Biochemist: The target is a CBS domain-containing protein from Actinokineospora.

Target sequence: MTGSGRVCEVMTGQVVGITPDAPVNVALRLMARSAVRHLPVITGERCVGVLHESDLLWHVWASGNDTTPVTQLMRPATPVVGPPTDVRAAAATMAAAVTDVLLVVDEGRLEGILTATDLVRALAG

Starting minibinder: MKLSKEEKKERIKKRLESADDIDEIIDLFLLVVALLKGSKRKVFYFPFKIKEAKENIKKYLEAIR

Backbone model:
Amino acid sequence: MTGSGRVCEVMTGQVVGITPDAPVNVALRLMARSAVRHLPVITGERCVGVLHESDLLWHVWASGNDTTPVTQLMRPATPVVGPPTDVRAAAATMAAAVTDVLLVVDEGRLEGILTATDLVRALAG
Amino acid sequence: MKLSKEEKKERIKKRLESADDIDEIIDLFLLVVALLKGSKRKVFYFPFKIKEAKENIKKYLEAIR
Repeated sequence: MTGSGRVCEVMTGQVVGITPDAPVNVALRLMARSAVRHLPVITGERCVGVLHESDLLWHVWASGNDTTPVTQLMRPATPVVGPPTDVRAAAATMAAAVTDVLLVVDEGRLEGILTATDLVRALAG
Repeated sequence: MKLSKEEKKERIKKRLESADDIDEIIDLFLLVVALLKGSKRKVFYFPFKIKEAKENIKKYLEAIR
């Protein structure tokens, strides 16, 4: 079947992340300036969680604290797919896990990030 | 007037030396990430402390060929 692509063809292949000790305000600035709504949290070249812009904004609104370390706000269990995964299967994984982001991992190595926006962009093209 | 990759690297180095604003340092970081498109490096991370961020950006910058 040739009507679907593979995750590696549509994903964001350069992972831009932030360190666990960073304050929320720095994460939000990085998100804004890079036009992303998700940021992997990276330590030792490994992803230990993913920041969602909505979680960060809600935290700042609810607590008034924009210096909270991002490690306290990250989601630690983002689902993983491999680069050759069919994009329809990846979309089904997102739906089942109620998430708009997946980590793309190959042989234990973080290769990219796949967002619902990436999937929409691929359908539009 | 188009700049070569080497000219872009030198300009980034100079701007990085004088940068003291987090937004400028983020912009320089993202510029270096863009210049490494197609390289072997897949993961780029931003340390939040300015000194550490500058050191990390310099490391990525030296990887540009």

Structural biologist: All structures and outcomes here are computed predictions, with nothing measured at the bench.

Biochemist: What happens with serine in place of the binder's Met1 and tyrosine in place of Phe48?

Structural biologist: The mutant is predicted to improve binding, so both substitutions are kept. Position 1 makes no lasting target contact, and either ring at 48 rests against target Asp21, Ala22, Pro23 and Val26. The contacts don't explain the gain.

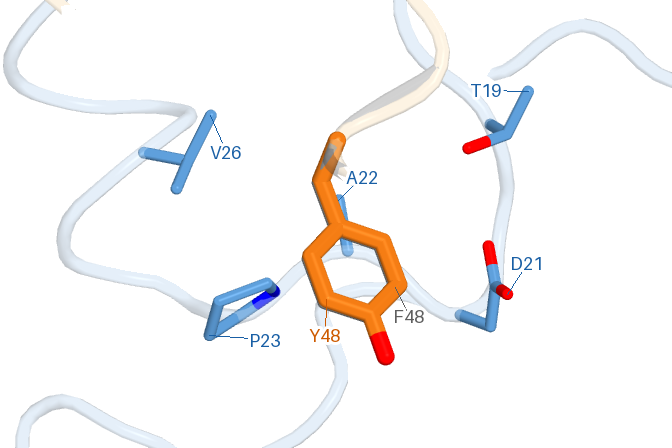
Tyrosine (orange) in place of Phe48 (gray), with target Thr19, Asp21, Ala22, Pro23 and Val26 (blue). In every panel, a dashed line is a polar contact in that particular model; a bond that most other predictions lack is treated as absent in the text.

Biochemist: And leucine in place of Phe44, with asparagine in place of Tyr48?

Structural biologist: That greatly underperforms the best design so far in silico. Leu44 keeps the binder strand's backbone hydrogen bonds to target Val15 and Gly17, while the smaller Asn48 loses target Pro23 and Val26. Either missing ring could be responsible.

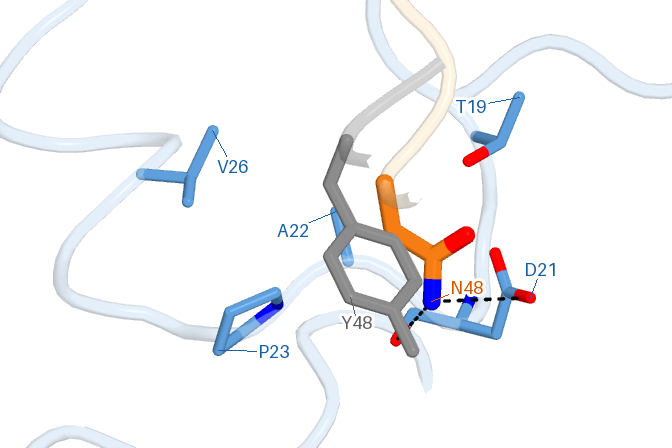
Asparagine in place of Tyr48, with target Asp21, Ala22, Pro23 and Val26.

Biochemist: What about tyrosine in place of both Ile22 and Lys42?

Structural biologist: The pair is predicted to weaken binding sharply. On the binder's second helix, residue 22 shifts from target Arg29 to Val26. Loop residue 42 keeps its backbone bond to target Val15 but loses its positive charge, which may matter near target Glu111.

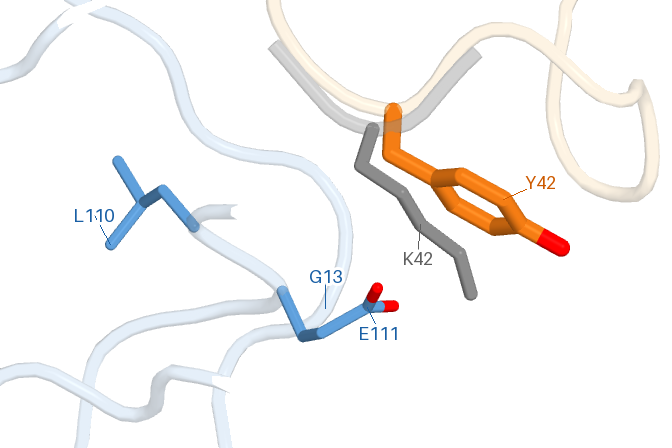
Tyrosine in place of Lys42, with target Gly13, Leu110 and Glu111.

Biochemist: Alanine in place of Ile26, and tryptophan in place of Phe46?

Structural biologist: They are predicted to be strongly deleterious. Ile26 nestles against target Arg29, Leu30 and Arg33, whereas alanine only grazes Arg33. On the strand, Trp46 trades target Val26 for Ile18 and Leu30. Lost packing between the helices is a plausible cause, though the larger ring may contribute.

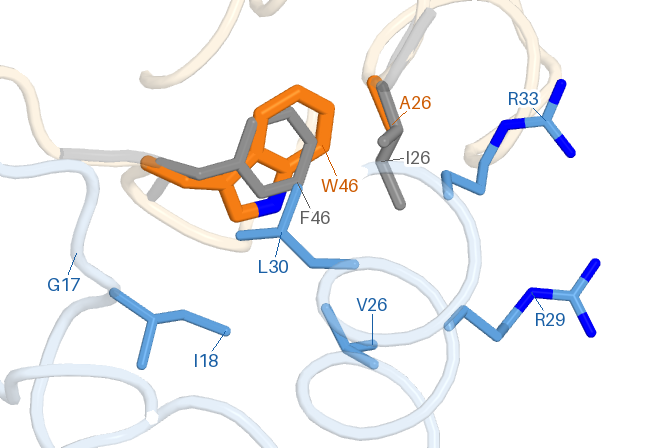
Tryptophan in place of Phe46 and alanine in place of Ile26, with target Ile18, Val26, Arg29, Leu30 and Arg33.

Biochemist: How about glutamate in place of Asp27 and phenylalanine in place of the binder's Leu30?

Structural biologist: This mutant underperforms in silico. Phe30 reaches further, to target Val16 and Leu30, but residue 27 loses its salt bridge to target Arg33, and neighboring helix contacts disappear. The added bulk may unsettle the helix.

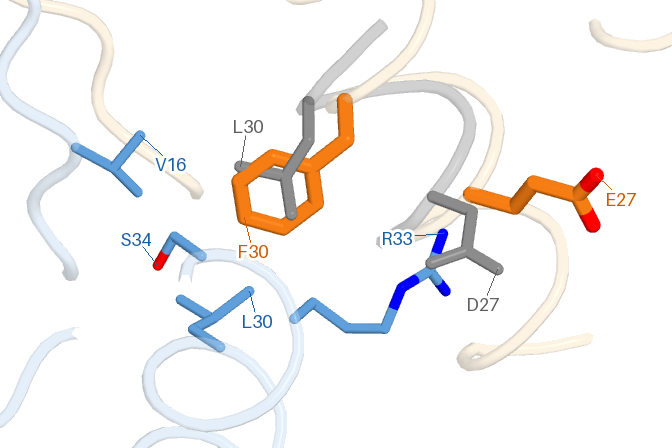
Phenylalanine in place of Leu30 and glutamate in place of Asp27, with target Val16, Leu30, Arg33 and Ser34.

Biochemist: Glutamate in place of the binder's Leu30, with leucine in place of Phe44?

Structural biologist: That is predicted to impair binding severely. Glu30 hydrogen-bonds to target Ser34 but no longer leans on target Arg33. Leu44 preserves the old contacts, yet both mutants carrying it fare poorly, suggesting that the ring matters.

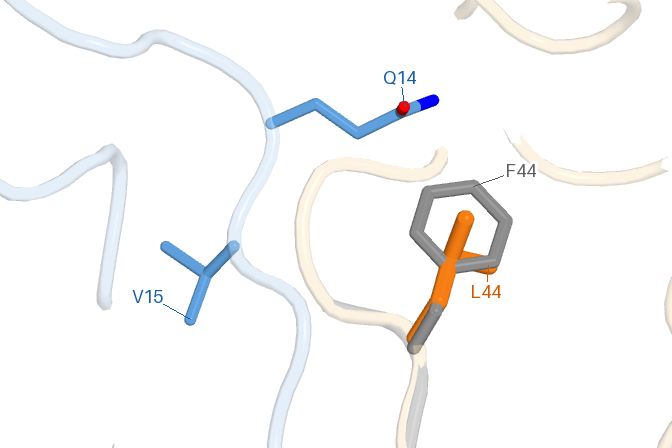
Leucine in place of Phe44, with target Gln14 and Val15.

Biochemist: And alanine in place of Asp27, with tyrosine in place of Lys42?

Structural biologist: The combination is predicted to diminish binding greatly. Alanine cannot form the salt bridge to target Arg33, while Tyr42 again keeps its backbone bond to target Val15. Either lost charge could matter.

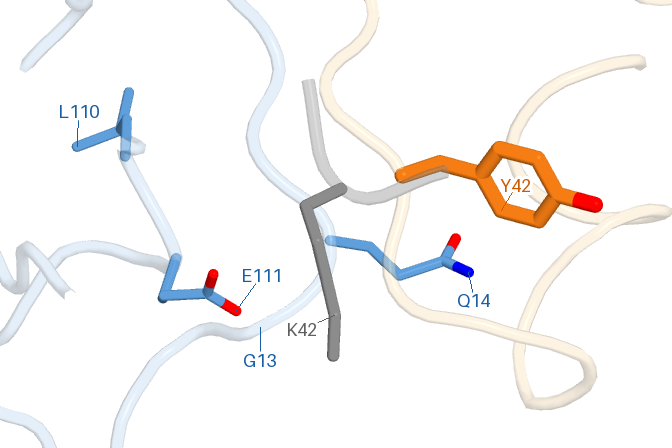
Tyrosine in place of Lys42, with target Gly13, Gln14, Leu110 and Glu111.

Biochemist: What of phenylalanine in place of Asp23, alanine in place of the binder's Leu30, isoleucine in place of Arg41 and valine in place of Tyr45?

Structural biologist: Together they are predicted to boost binding, and all four carry forward. Phe23 lies against target Asn25, Val26 and Arg29, while binder Asp27 takes over Asp23's salt bridge to that arginine. Residue 41 exchanges a salt bridge with target Glu45 for a backbone hydrogen bond to target Gln14. Ala30 and Val45 retain target Arg33 and Ile42, respectively. Broader hydrophobic packing may help, but no substitution can be credited alone.

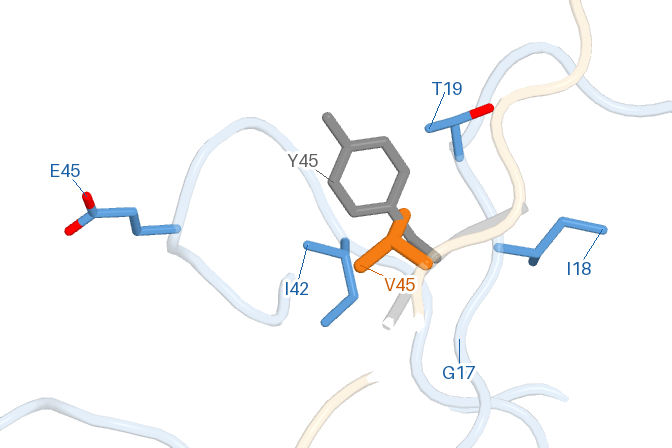
Valine in place of Tyr45, with target Gly17, Ile18, Thr19, Ile42 and Glu45.

Biochemist: Glutamine in place of Phe23, and methionine in place of Leu36?

Structural biologist: This underperforms the new best design so far in silico. Gln23 hydrogen-bonds to target Arg29 but gives up target Asn25 and Val26, so a polar bond may not make up for the ring. Met36 keeps its backbone bond to target Gln14, although binder Gly38 and Ser39 lose their bonds there.

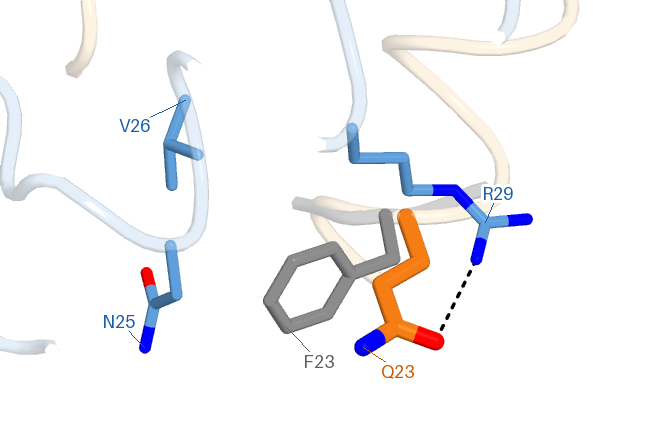
Glutamine in place of Phe23, with target Asn25, Val26 and Arg29.

Biochemist: How does glutamate in place of Gly38 fare with histidine in place of Phe46?

Structural biologist: The mutant is predicted to weaken binding. Loop residue 38 lets go of target Gln14. His46 maintains the backbone bonds to target Gly17 and Thr19 but loses target Val26 and Leu30, a greasy patch that probably suits phenylalanine better.

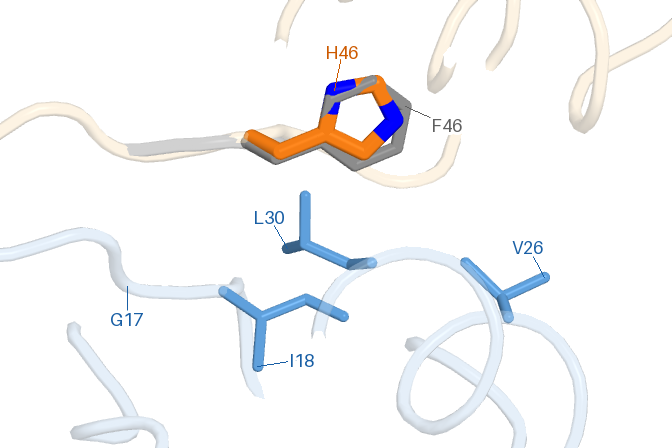
Histidine in place of Phe46, with target Gly17, Ile18, Val26 and Leu30.

Biochemist: Glutamate in place of both Ile22 and Asp27, arginine in place of Gly38, and serine in place of Val45?

Structural biologist: That set is predicted to be deleterious. Glu22 still touches target Val26, but Glu27 pairs only with target Arg33, losing Arg29. Arg38 merely brushes target Gln14, and Ser45 hardly reaches target Ile42. Several small losses may add up.

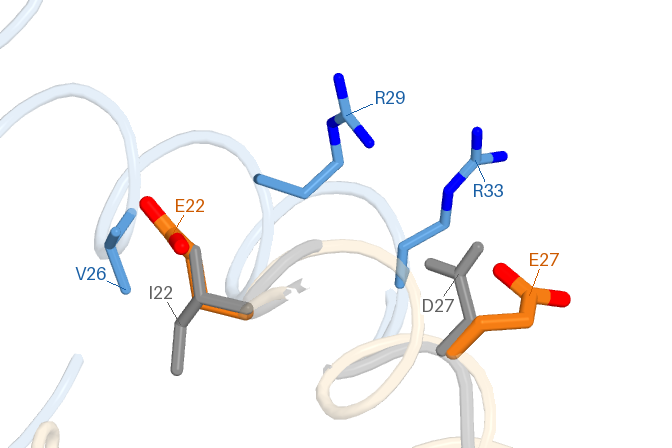
Glutamate in place of Asp27 and Ile22, with target Val26, Arg29 and Arg33.

Biochemist: What about methionine in place of Phe23, glycine in place of Phe29, phenylalanine in place of Leu36 and serine in place of Lys37?

Structural biologist: It underperforms badly in silico. The binder cannot be placed reliably, so its new contacts are unknown. Glycine removes a ring that meets target Leu30 and may destabilize the binder's helix, but that is conjecture.

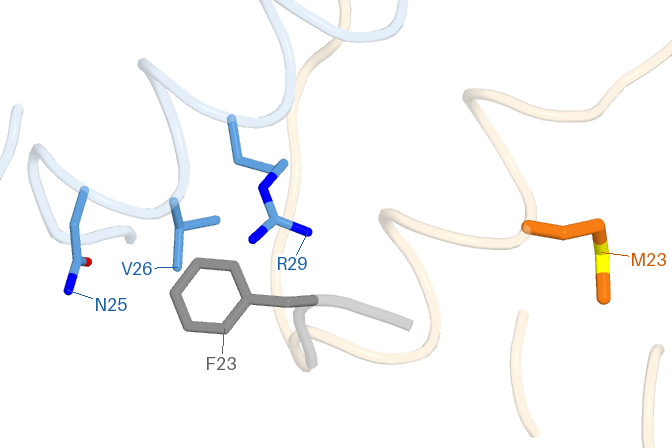
Methionine in place of Phe23, overlaid on the earlier design's pose, with target Asn25, Val26 and Arg29.

Biochemist: Histidine in place of Lys37, with asparagine in place of Tyr48?

Structural biologist: This is predicted to be neutral and is not kept. Either residue at 37 only skims target Gln14. Asn48 loses target Pro23 and Val26 but holds a backbone bond to target Thr19, so the ring seems dispensable here.

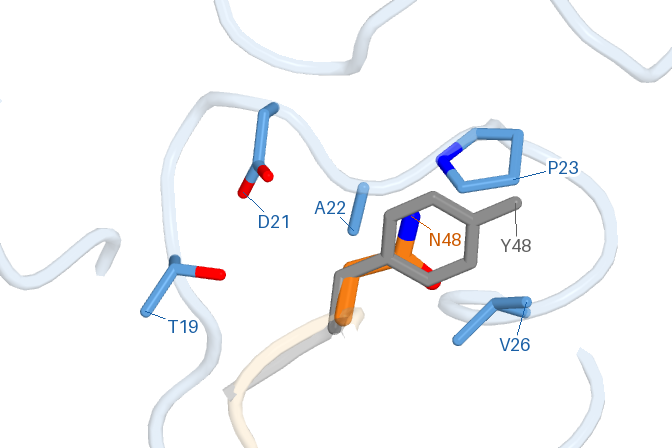
Asparagine in place of Tyr48, with target Thr19, Asp21, Ala22, Pro23 and Val26.

Biochemist: And isoleucine in place of Lys37, again with asparagine in place of Tyr48?

Structural biologist: Predicted binding is about unchanged, and the best design so far stands. Ile37 scarcely meets target Gln14, and Asn48 sheds the same contacts. This points toward Leu44 as the problem in its earlier pairing with Asn48, although the surrounding design differs.

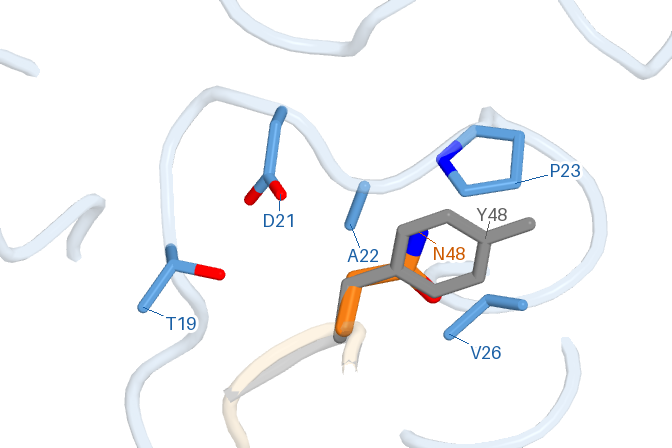
Asparagine in place of Tyr48, beside target Thr19, Asp21, Ala22, Pro23 and Val26.

Biochemist: Lysine in place of Phe29, aspartate in place of Phe44, methionine in place of Phe46 and asparagine in place of Pro47?

Structural biologist: These are predicted to impair binding heavily. Lys29 loses target Leu30, Asp44 loses target Gln14, and Met46 loses target Val26, while residue 47 stays marginal. The strand's backbone bonds survive, suggesting that strand pairing alone is insufficient.

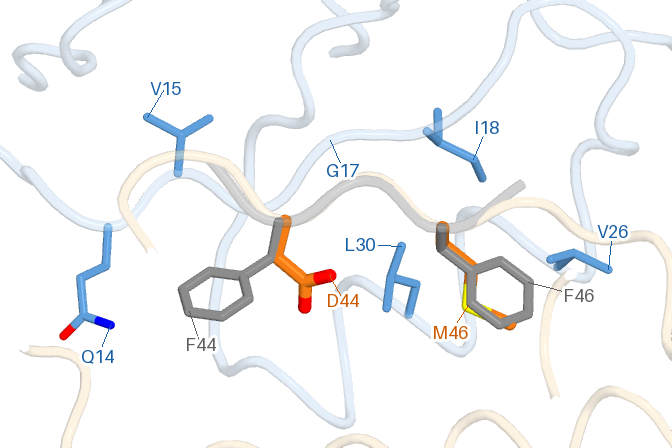
Methionine in place of Phe46 and aspartate in place of Phe44, with target Gln14, Val15, Gly17, Val26 and Leu30.

Biochemist: Alanine in place of Ser39, and arginine in place of Pro47?

Structural biologist: The pair is predicted to be neutral, and neither is retained. Ala39 lacks serine's hydroxyl but still has a backbone hydrogen bond to target Gln14. Arg47 makes fuller contact with target Thr19, without evident benefit.

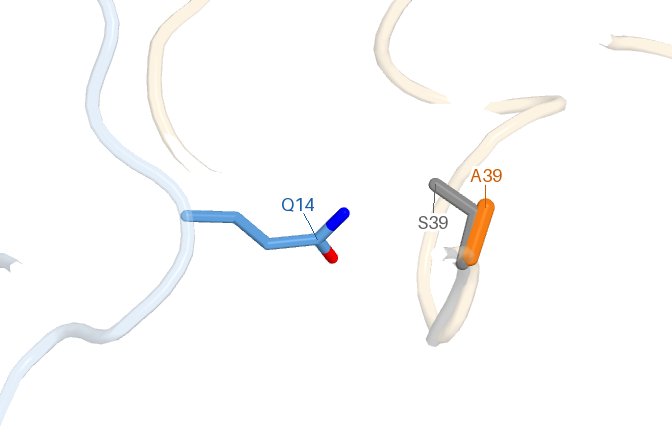
Alanine in place of Ser39, with target Gln14.

Biochemist: Which design is best overall?

Structural biologist: The one carrying Ser1, Phe23, Ala30, Ile41, Val45 and Tyr48. It far outperforms the start in silico, with a confidently predicted interface.

Final sequence: SKLSKEEKKERIKKRLESADDIFEIIDLFALVVALLKGSKIKVFVFPYKIKEAKENIKKYLEAIR

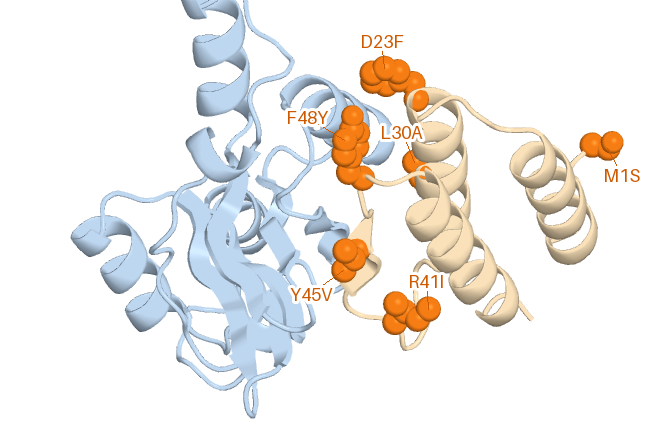
The final complex, with the target pale blue, the binder pale orange and side chains that differ from the start as orange spheres.

Biochemist: So what does this target want from a binder?

Structural biologist: The predictions favor a strand paired with target Val15, Gly17 and Thr19, with phenylalanines at binder positions 44 and 46. In the preceding loop, they favor Gly38 bonding to target Gln14 and Lys42 pairing with target Glu111. On the binder's helix, they favor hydrophobic Ile22, Phe23, Ile26 and Phe29 over the patch around target Val26 and Leu30, with Asp27 bridging target Arg29 and Arg33.

Binder positions 37, 39, 47 and 48 appear tolerant. Because substitutions come in groups, each preference is an inference, but the predictions argue against tyrosine at 42, replacing Asp27, or making the central hydrophobic side chains smaller or more polar.